Tuning a helical minibinder against RNA polymerase sigma-70

A binder for this site on the Bacteroidota RNA polymerase subunit sigma-70 has to cover a patch of leucine, alanine and aromatic side chains bordered by arginines, acids and amides. The chemical problem is to bury the greasy part without stranding the polar groups away from water or a partner.

The target sequence: MLSSEDLQLIDGCKSGKRQFQNLLYQRYFRRMFAVCLRYSNNQVEAEDILQEAFVKVFRSISSYTGNGSFEGWIKRIMINTSLTQYQKNKKMGISVDLEIVEPYLSDVDEKADQTGVATSLSADQLNGLIQKLPEGYKHVFSMYALDGFTHQEIADSLGININTSKSQLSKARRYLQKEIEKLTENTR

The starting binder, 64 residues long: SKERRREILFRLLYQANKKEAEVLAKLIAKDGLSEEEREKLKEEHDMVNNFIAILPVIYDPKFL

Predicted starting complex, target first:
């Protein structure tokens, strides 16, 4: 929802006034950093993506027509900037092959810990589990579950086939189920 | 069974986070918050809403 204050802020940014650009940044940066972090390997990378993406926001704000939410429009730029960086890393050979990552996840043993059981899990804990996913699984899961991408769109964006996208979602799902069960059994 | 335990856990987590989102919405609407305090609460509210959105994807077989 846009207040009259928000509309004035947007108009000031469209005029290129740095004071309004700083105010816009301060209003949205926390939530947009969380978005960038979903698609990055670490906090430093997320900070770099956030800065690049806000430059794009300010260069593109004159094209915001008022259709759809302004926060949604900013979020789209954050996601697109993050995916562009992912594609660059992949072309430079920085990315790990998703099929290679699968054996890494198979080491979780079901060791009985029958002394502590808990049934609660905070949003912070779940976010932490998602951040621990291997990069490919994390991207597929975040795009599908949080950002509304279809498997075809994910495949196109990440340069993988549609069956790989489905497989990676299934693996992310099983990883998260197992980790959530550990946390809810052991938090006393 | 293990499937029933997962179903119960899913339902408990889902309802708990729905309730937390309601509480956060009320806190965000209070008068007298600084802009920084309000934005921090909105960040927490977004995280809880994300949790609510992804639980079915994790636990409901129809999303695979």
């Amino acid at each position: 929802m846009l207040s009259s204050e928000d509309l004035q802020l947007i108009d000031g940014c469209k005029s290129g006034k740095r004071q309004f650009q700083n105010l816009l940044y301060q209003r949205y940066f926390r939530r947009m950093f969380a978005v960038c972090l979903r698609y990055s390997n670490n906090q430093v990378e997320a900070e770099d993506i956030l800065q690049e993406a806000f430059v794009k926001v300010f260069r593109s704000i004159s094209s915001y027509t008022g259709n759809g939410s302004f926060e949604g429009w900013i979020k789209r730029i954050m996601i697109n900037t993050s995916l562009t960086q992912y594609q660059k890393n992949k072309k430079m050979g920085i990315s790990v092959d998703l099929e290679i990552v699968e054996p890494y996840l198979s080491d979780v043993d079901e060791k009985a810990d029958q002394t502590g059981v808990a049934t609660s899990l905070s949003a912070d804990q779940l976010n932490g589990l998602i951040q621990k996913l291997p990069e490919g699984y994390k991207h597929v899961f975040s795009m599908y579950a949080l950002d509304g991408f279809t498997h075809q769109e994910i495949a196109d964006s990440l340069g993988i086939n549609i069956n790989t996208s489905k497989s990676q979602l299934s693996k992310a799902r099983r990883y998260l189920q197992k980790e959530i069960e550990k946390l809810t059994e052991n938090t006393r | 069974s293990k499937e029933r335990r997962r179903e119960i856990l899913f339902r408990l987590l889902y309802q708990a986070n729905k309730k937390e989102a309601e509480v956060l919405a009320k806190l965000i609407a209070k008068d007298g918050l600084s802009e920084e305090e309000r934005e921090k609460l909105k960040e927490e509210h977004d995280m809880v809403n994300n949790f609510i959105a992804i639980l079915p994807v994790i636990y409901d077989p129809k999303f695979l």

Every structure here was computed, and every effect came from comparing predicted interfaces, with nothing measured. Each candidate carried one or more swaps in the binder and was compared with the baseline, the best design up to that point.

The first candidate combined F51->V and I58->W in the binder's second helix. F51 had rested on target L121, S122, A123 and L126. I58 had sat against target F141, L176 and Q177, with backbone hydrogen bonds to R173 and Q177. The predicted outcome was a large loss of affinity. No reliable binding pose emerged, so there were no new contacts to read. Tryptophan may have been too bulky for that spot, but the two swaps could not be separated.

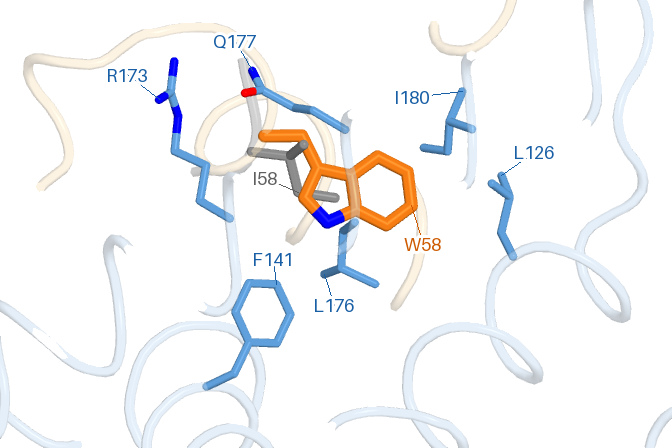
I58->W beside target F141, R173, L176 and Q177, with the old side chain in gray, the new one in orange and target residues in blue. The close-ups each come from a single predicted structure, whose polar contacts are dashed; the discussion ignores those that don't recur across predictions.

Next came R5->M, E36->R, V48->I and L64->G. R5 had no lasting contact, E36 and V48 only grazed target R30 and A123 respectively, and the terminal L64 leaned on target R173. The computed binding call was a loss, with the binder's placement left uncertain. Glycine would have removed the tail's side-chain packing, and the new arginine might have been repelled by target R30, though neither idea was tested alone.

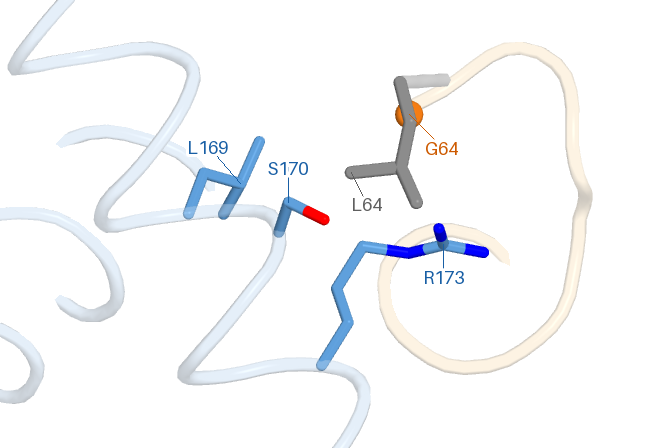
L64->G with target L169, S170 and R173.

E36->Q and E39->K replaced two acids in the second helix. E36 had brushed target R30, and E39 had formed a salt bridge with target R31. When the pair was modeled, the complex was essentially unaffected, and the baseline stayed. Q36 had no consistent partner, K39 sat near the like charge of target R30, and binder N50 left target L146. The salt bridge was probably worth little, as is common for charge pairs exposed to water.

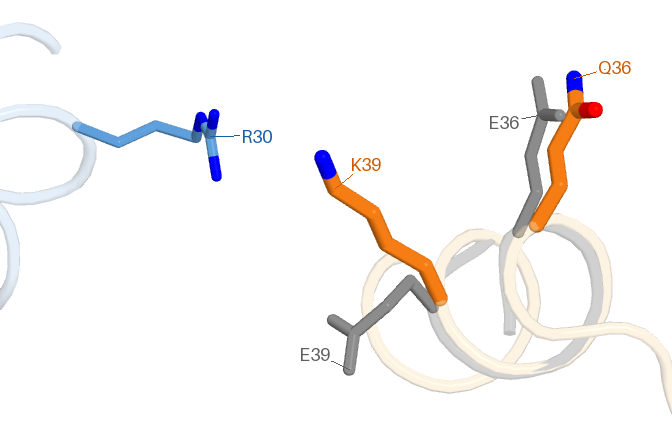
E39->K and E36->Q near target R30, with the old binder superimposed on the new pose.

Another candidate carried E39->R, K42->R, D46->N and D60->G. E39 had bridged to target R31, which K42 just reached. D46 lay near the like-charged target E71, and D60 skimmed target R173. These swaps yielded a binder predicted to grip less firmly than the baseline, and it had no dependable pose. Losing three acids beside an arginine-rich surface was a plausible cause, but only an inference.

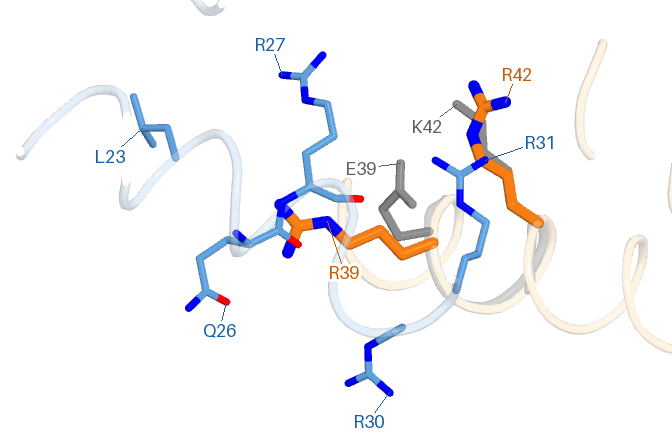
E39->R and K42->R near target R27, R30 and R31, with the variant superimposed on the earlier pose.

I54->L and Y59->K changed the far end of the second helix. I54 had nestled among target L126, F141, A145 and L146, while Y59 covered target Q177 and I180. Taken together, the swaps appeared to disfavor binding strongly in the model, which found no convincing placement. Leucine branches differently from isoleucine, and lysine trades a flat ring for a flexible charge, so either could have spoiled the packing.

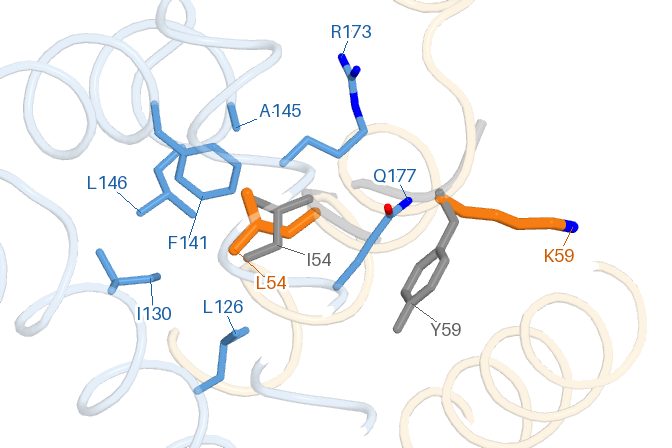
I54->L and Y59->K with target L126, F141, A145, L146 and Q177.

L9->W was a single swap in the first helix, where leucine had touched target T184. The modeled hold on the target was about as tight as before, and the swap was not kept. W9 spread over target A118, L121, I180 and T184, and binder I54 picked up target I130. The contacts did not explain why this wider footprint brought no benefit.

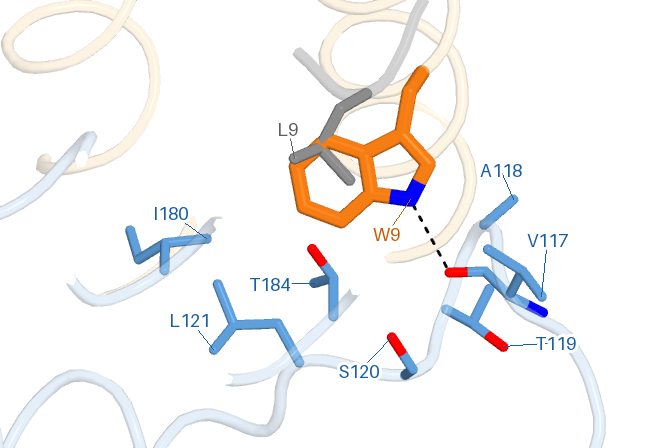
L9->W among target A118, L121, I180 and T184.

N50->Q was then paired with I58->Q. N50 had lain against target L146, and I58 against target F141, L176 and Q177. The predicted outcome was a loss of affinity, without a trustworthy pose. Putting an amide among nonpolar side chains looked the likelier problem, because it would have to shed water with little in return.

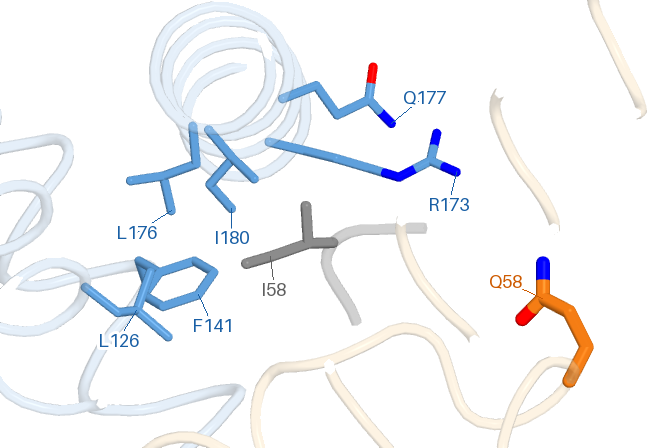
I58->Q near target F141, L176, Q177 and I180, with the variant overlaid on the earlier pose.

F51->V returned, this time with L64->Q. The phenylalanine had covered target L121, S122, A123 and L126, and the leucine had met target R173. The computed call was a large gain, and this became the baseline. V51 touched only target A123 and L126, while Q64 made a backbone hydrogen bond to target H151. The binder also shifted. Its I8 met target E181 and its L12 and Q15 met target S120, while its R6, L9 and L13 lost their links to target E181, T184 and L121. A smaller residue at 51 may have let the helix settle better, although neither swap was isolated. The result also cast suspicion on I58->W in the first candidate.

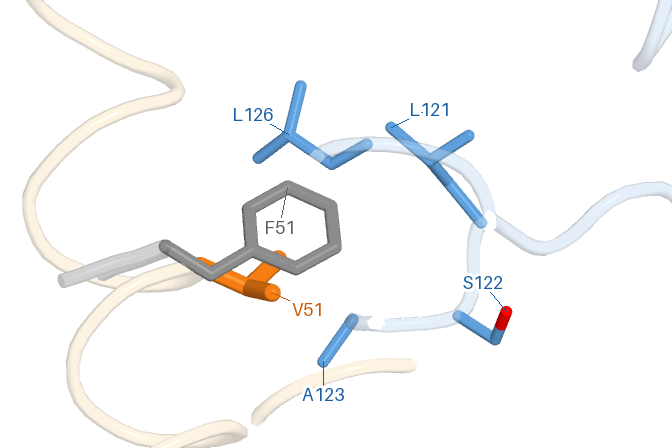
F51->V against target L121, S122, A123 and L126.

On that baseline, I58->Q was tried alone. I58 now contacted target F141, L176, Q177 and I180 and kept its backbone hydrogen bonds to R173 and Q177. When the swap was modeled, the complex was severely destabilized, and no clear pose remained. This time the effect belonged to one position, and it suggested that this part of the target needed a nonpolar partner.

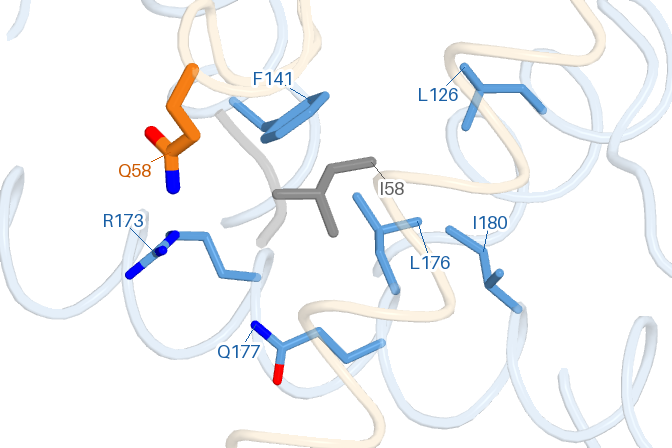
I58->Q with target F141, R173, L176, Q177 and I180, shown with the variant placed on the earlier pose.

N50->D altered a residue that had no persistent contact in this baseline. It yielded a binder expected to grip about as firmly, so asparagine stayed. D50 touched target L146, but a carboxylate has little to offer a leucine, which may be why the contact made so little difference.

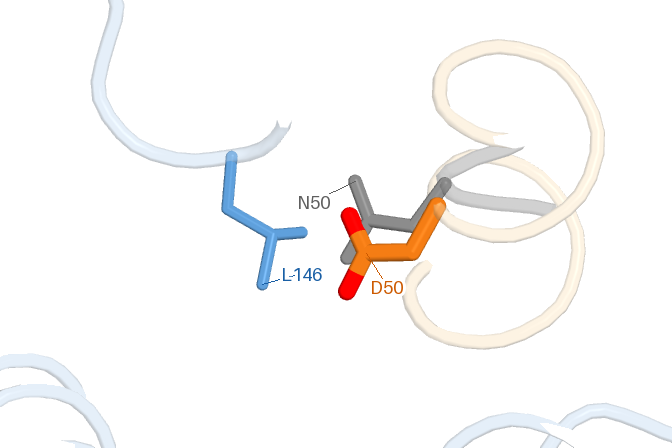
N50->D beside target L146.

M47->S shortened a second-helix side chain that had rested on target A123. Taken on its own, it appeared to favor binding in the model, and it was carried forward. S47 only grazed A123, and the pose moved again. Binder R6 gained target Q177 and a salt bridge to target E181, and binder L9 also reached E181. The recently acquired contacts of binder I8, L12 and Q15 disappeared. Removing bulk near target A123 probably allowed a better seating.

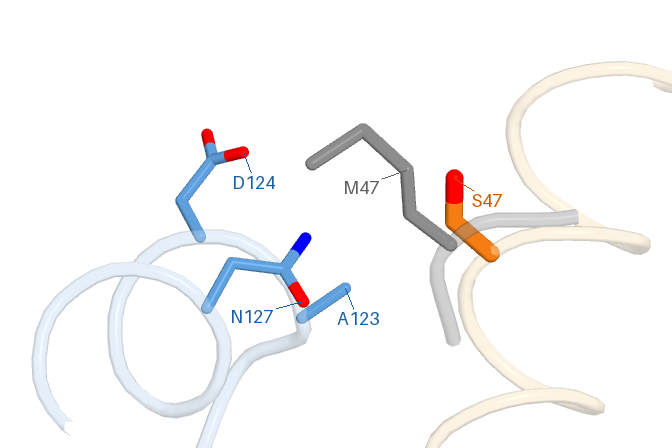
M47->S with target A123, D124 and N127.

The following candidate combined R6->H, L9->E, L13->M and V57->I. R6 had engaged target Q177 and E181, close to the like-charged R174. L9 had touched target E181 and T184, L13 target L121, and V57 target Y144 and A145. The predicted hold was far looser. In a shifted pose, H6 hydrogen-bonded to target E181, E9 bridged to target R188, M13 added target I180, and I57 added packing against target R173. Binder Y59 lost target Q177. Trading a positive charge for a negative one around target E181 may have hurt, but the contacts gave no clear account of so large a drop.

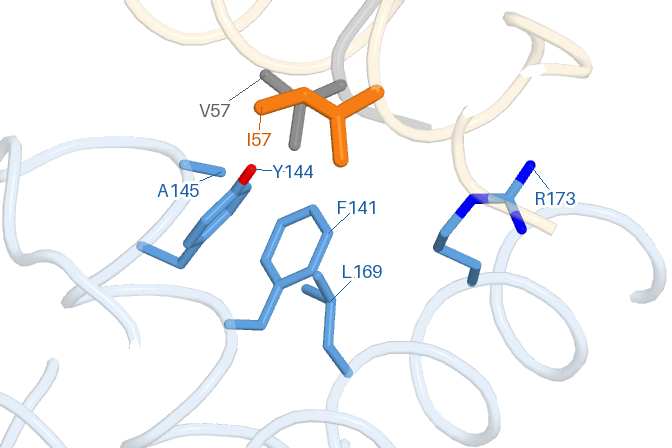
V57->I near target F141, Y144, A145 and R173.

L12->S, E39->Q, K40->R and V51->A came next. Of the old residues, only V51 had steady contacts, with target A123 and L126. The predicted outcome was a gain of affinity, and all four swaps entered the baseline. A51 kept only target A123, Q39 lay against target R30, and S12 and R40 had no regular partners. Binder S47 now hydrogen-bonded to target D124 and N127, while binder L9 left target E181. Alanine may have made room for the serine to reach those partners, though the gain belonged to the set.

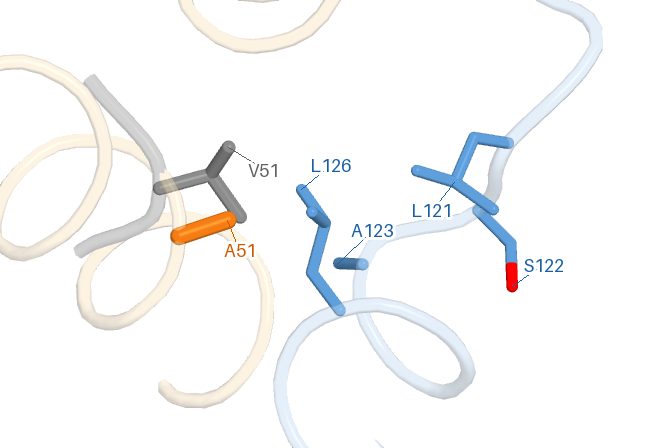
V51->A with target L121, S122, A123 and L126.

S12->G, E43->Q, I58->P and Q64->G were then tried together. S12 had been free of lasting contacts, E43 had bridged to target R30, I58 had occupied its usual place by target F141 and L176, and Q64 had leaned on target R173. The computed call was a large loss, with no credible pose. Proline and glycine both tend to disrupt helices, and the swaps also removed a salt-bridging acid and the tail's side chain, so several causes were possible.

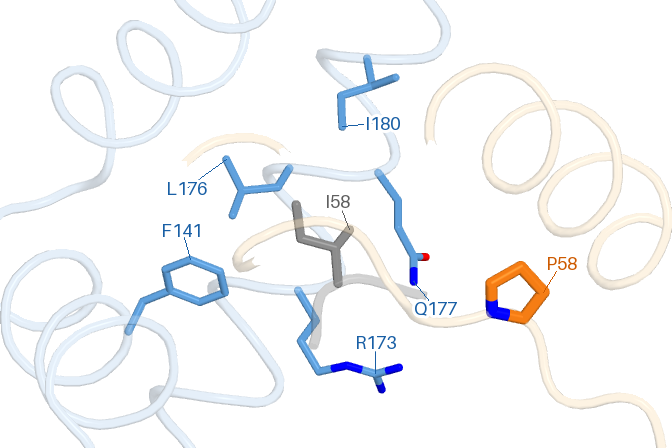
I58->P near target F141, R173, L176 and Q177, with the variant overlaid on the earlier pose.

A further candidate carried R6->Q, L9->E, I54->L and Y59->L. R6 had bridged to target E181, and L9 had touched target T184. I54 had fitted against target L126, I130, F141 and L146, and Y59 against target Q177 and I180. When these were modeled, the complex was greatly destabilized. Q6 and E9 made only glancing contacts, and L54 lost target I130 and F141, although L59 kept the tyrosine's partners. Binder S47 also lost its hydrogen bond to target D124. New contacts elsewhere apparently could not make up for thinner central packing and the missing salt bridge.

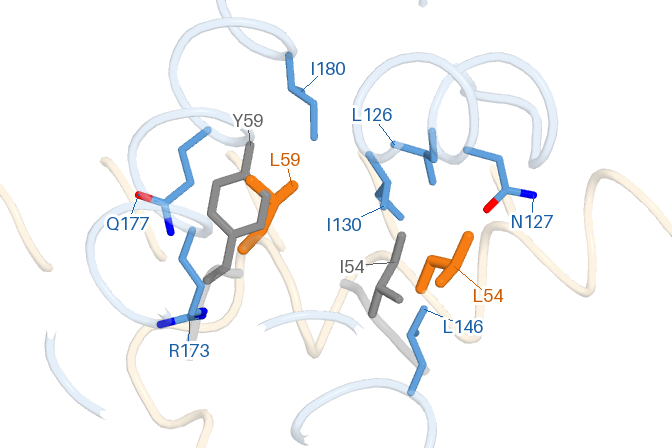
I54->L and Y59->L among target L126, I130, L146, Q177 and I180.

The best design overall carried L12->S, E39->Q, K40->R, M47->S, F51->A and L64->Q, and was predicted to bind far better than the start. Its sequence: SKERRREILFRSLYQANKKEAEVLAKLIAKDGLSEEERQRLKEEHDSVNNAIAILPVIYDPKFQ

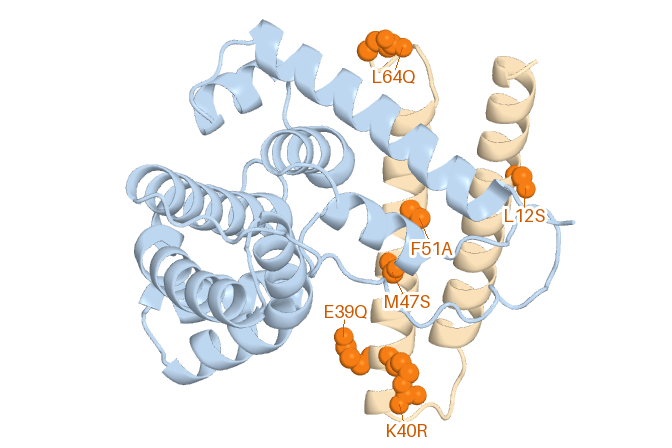
The whole final complex, with the target in pale blue, the binder in pale orange and the side chains that differ from the start as orange spheres.

The predictions favored a nonpolar cluster at the end of the binder's second helix. I58 sat against target F141, L176 and I180, with backbone hydrogen bonds to target R173 and Q177. I54 covered target L126, I130, F141 and L146, and binder V57 and Y59 completed the patch. Opposite target A123, the predictions favored small side chains: alanine at binder position 51, and at 47 a serine that could hydrogen-bond to target D124 and N127. Around the rim, the best design paired its R6, E43 and D46 with target E181, R30 and R31 respectively.

The clearest thing to avoid was a polar residue at binder position 58, and candidates with tryptophan or proline there also fared badly. Those containing I54->L, a terminal glycine, or L9->E with the loss of R6 were all predicted to bind worse, though always alongside other swaps. Extra bulk at position 9 and an acid at 50 added contacts without improving predicted binding.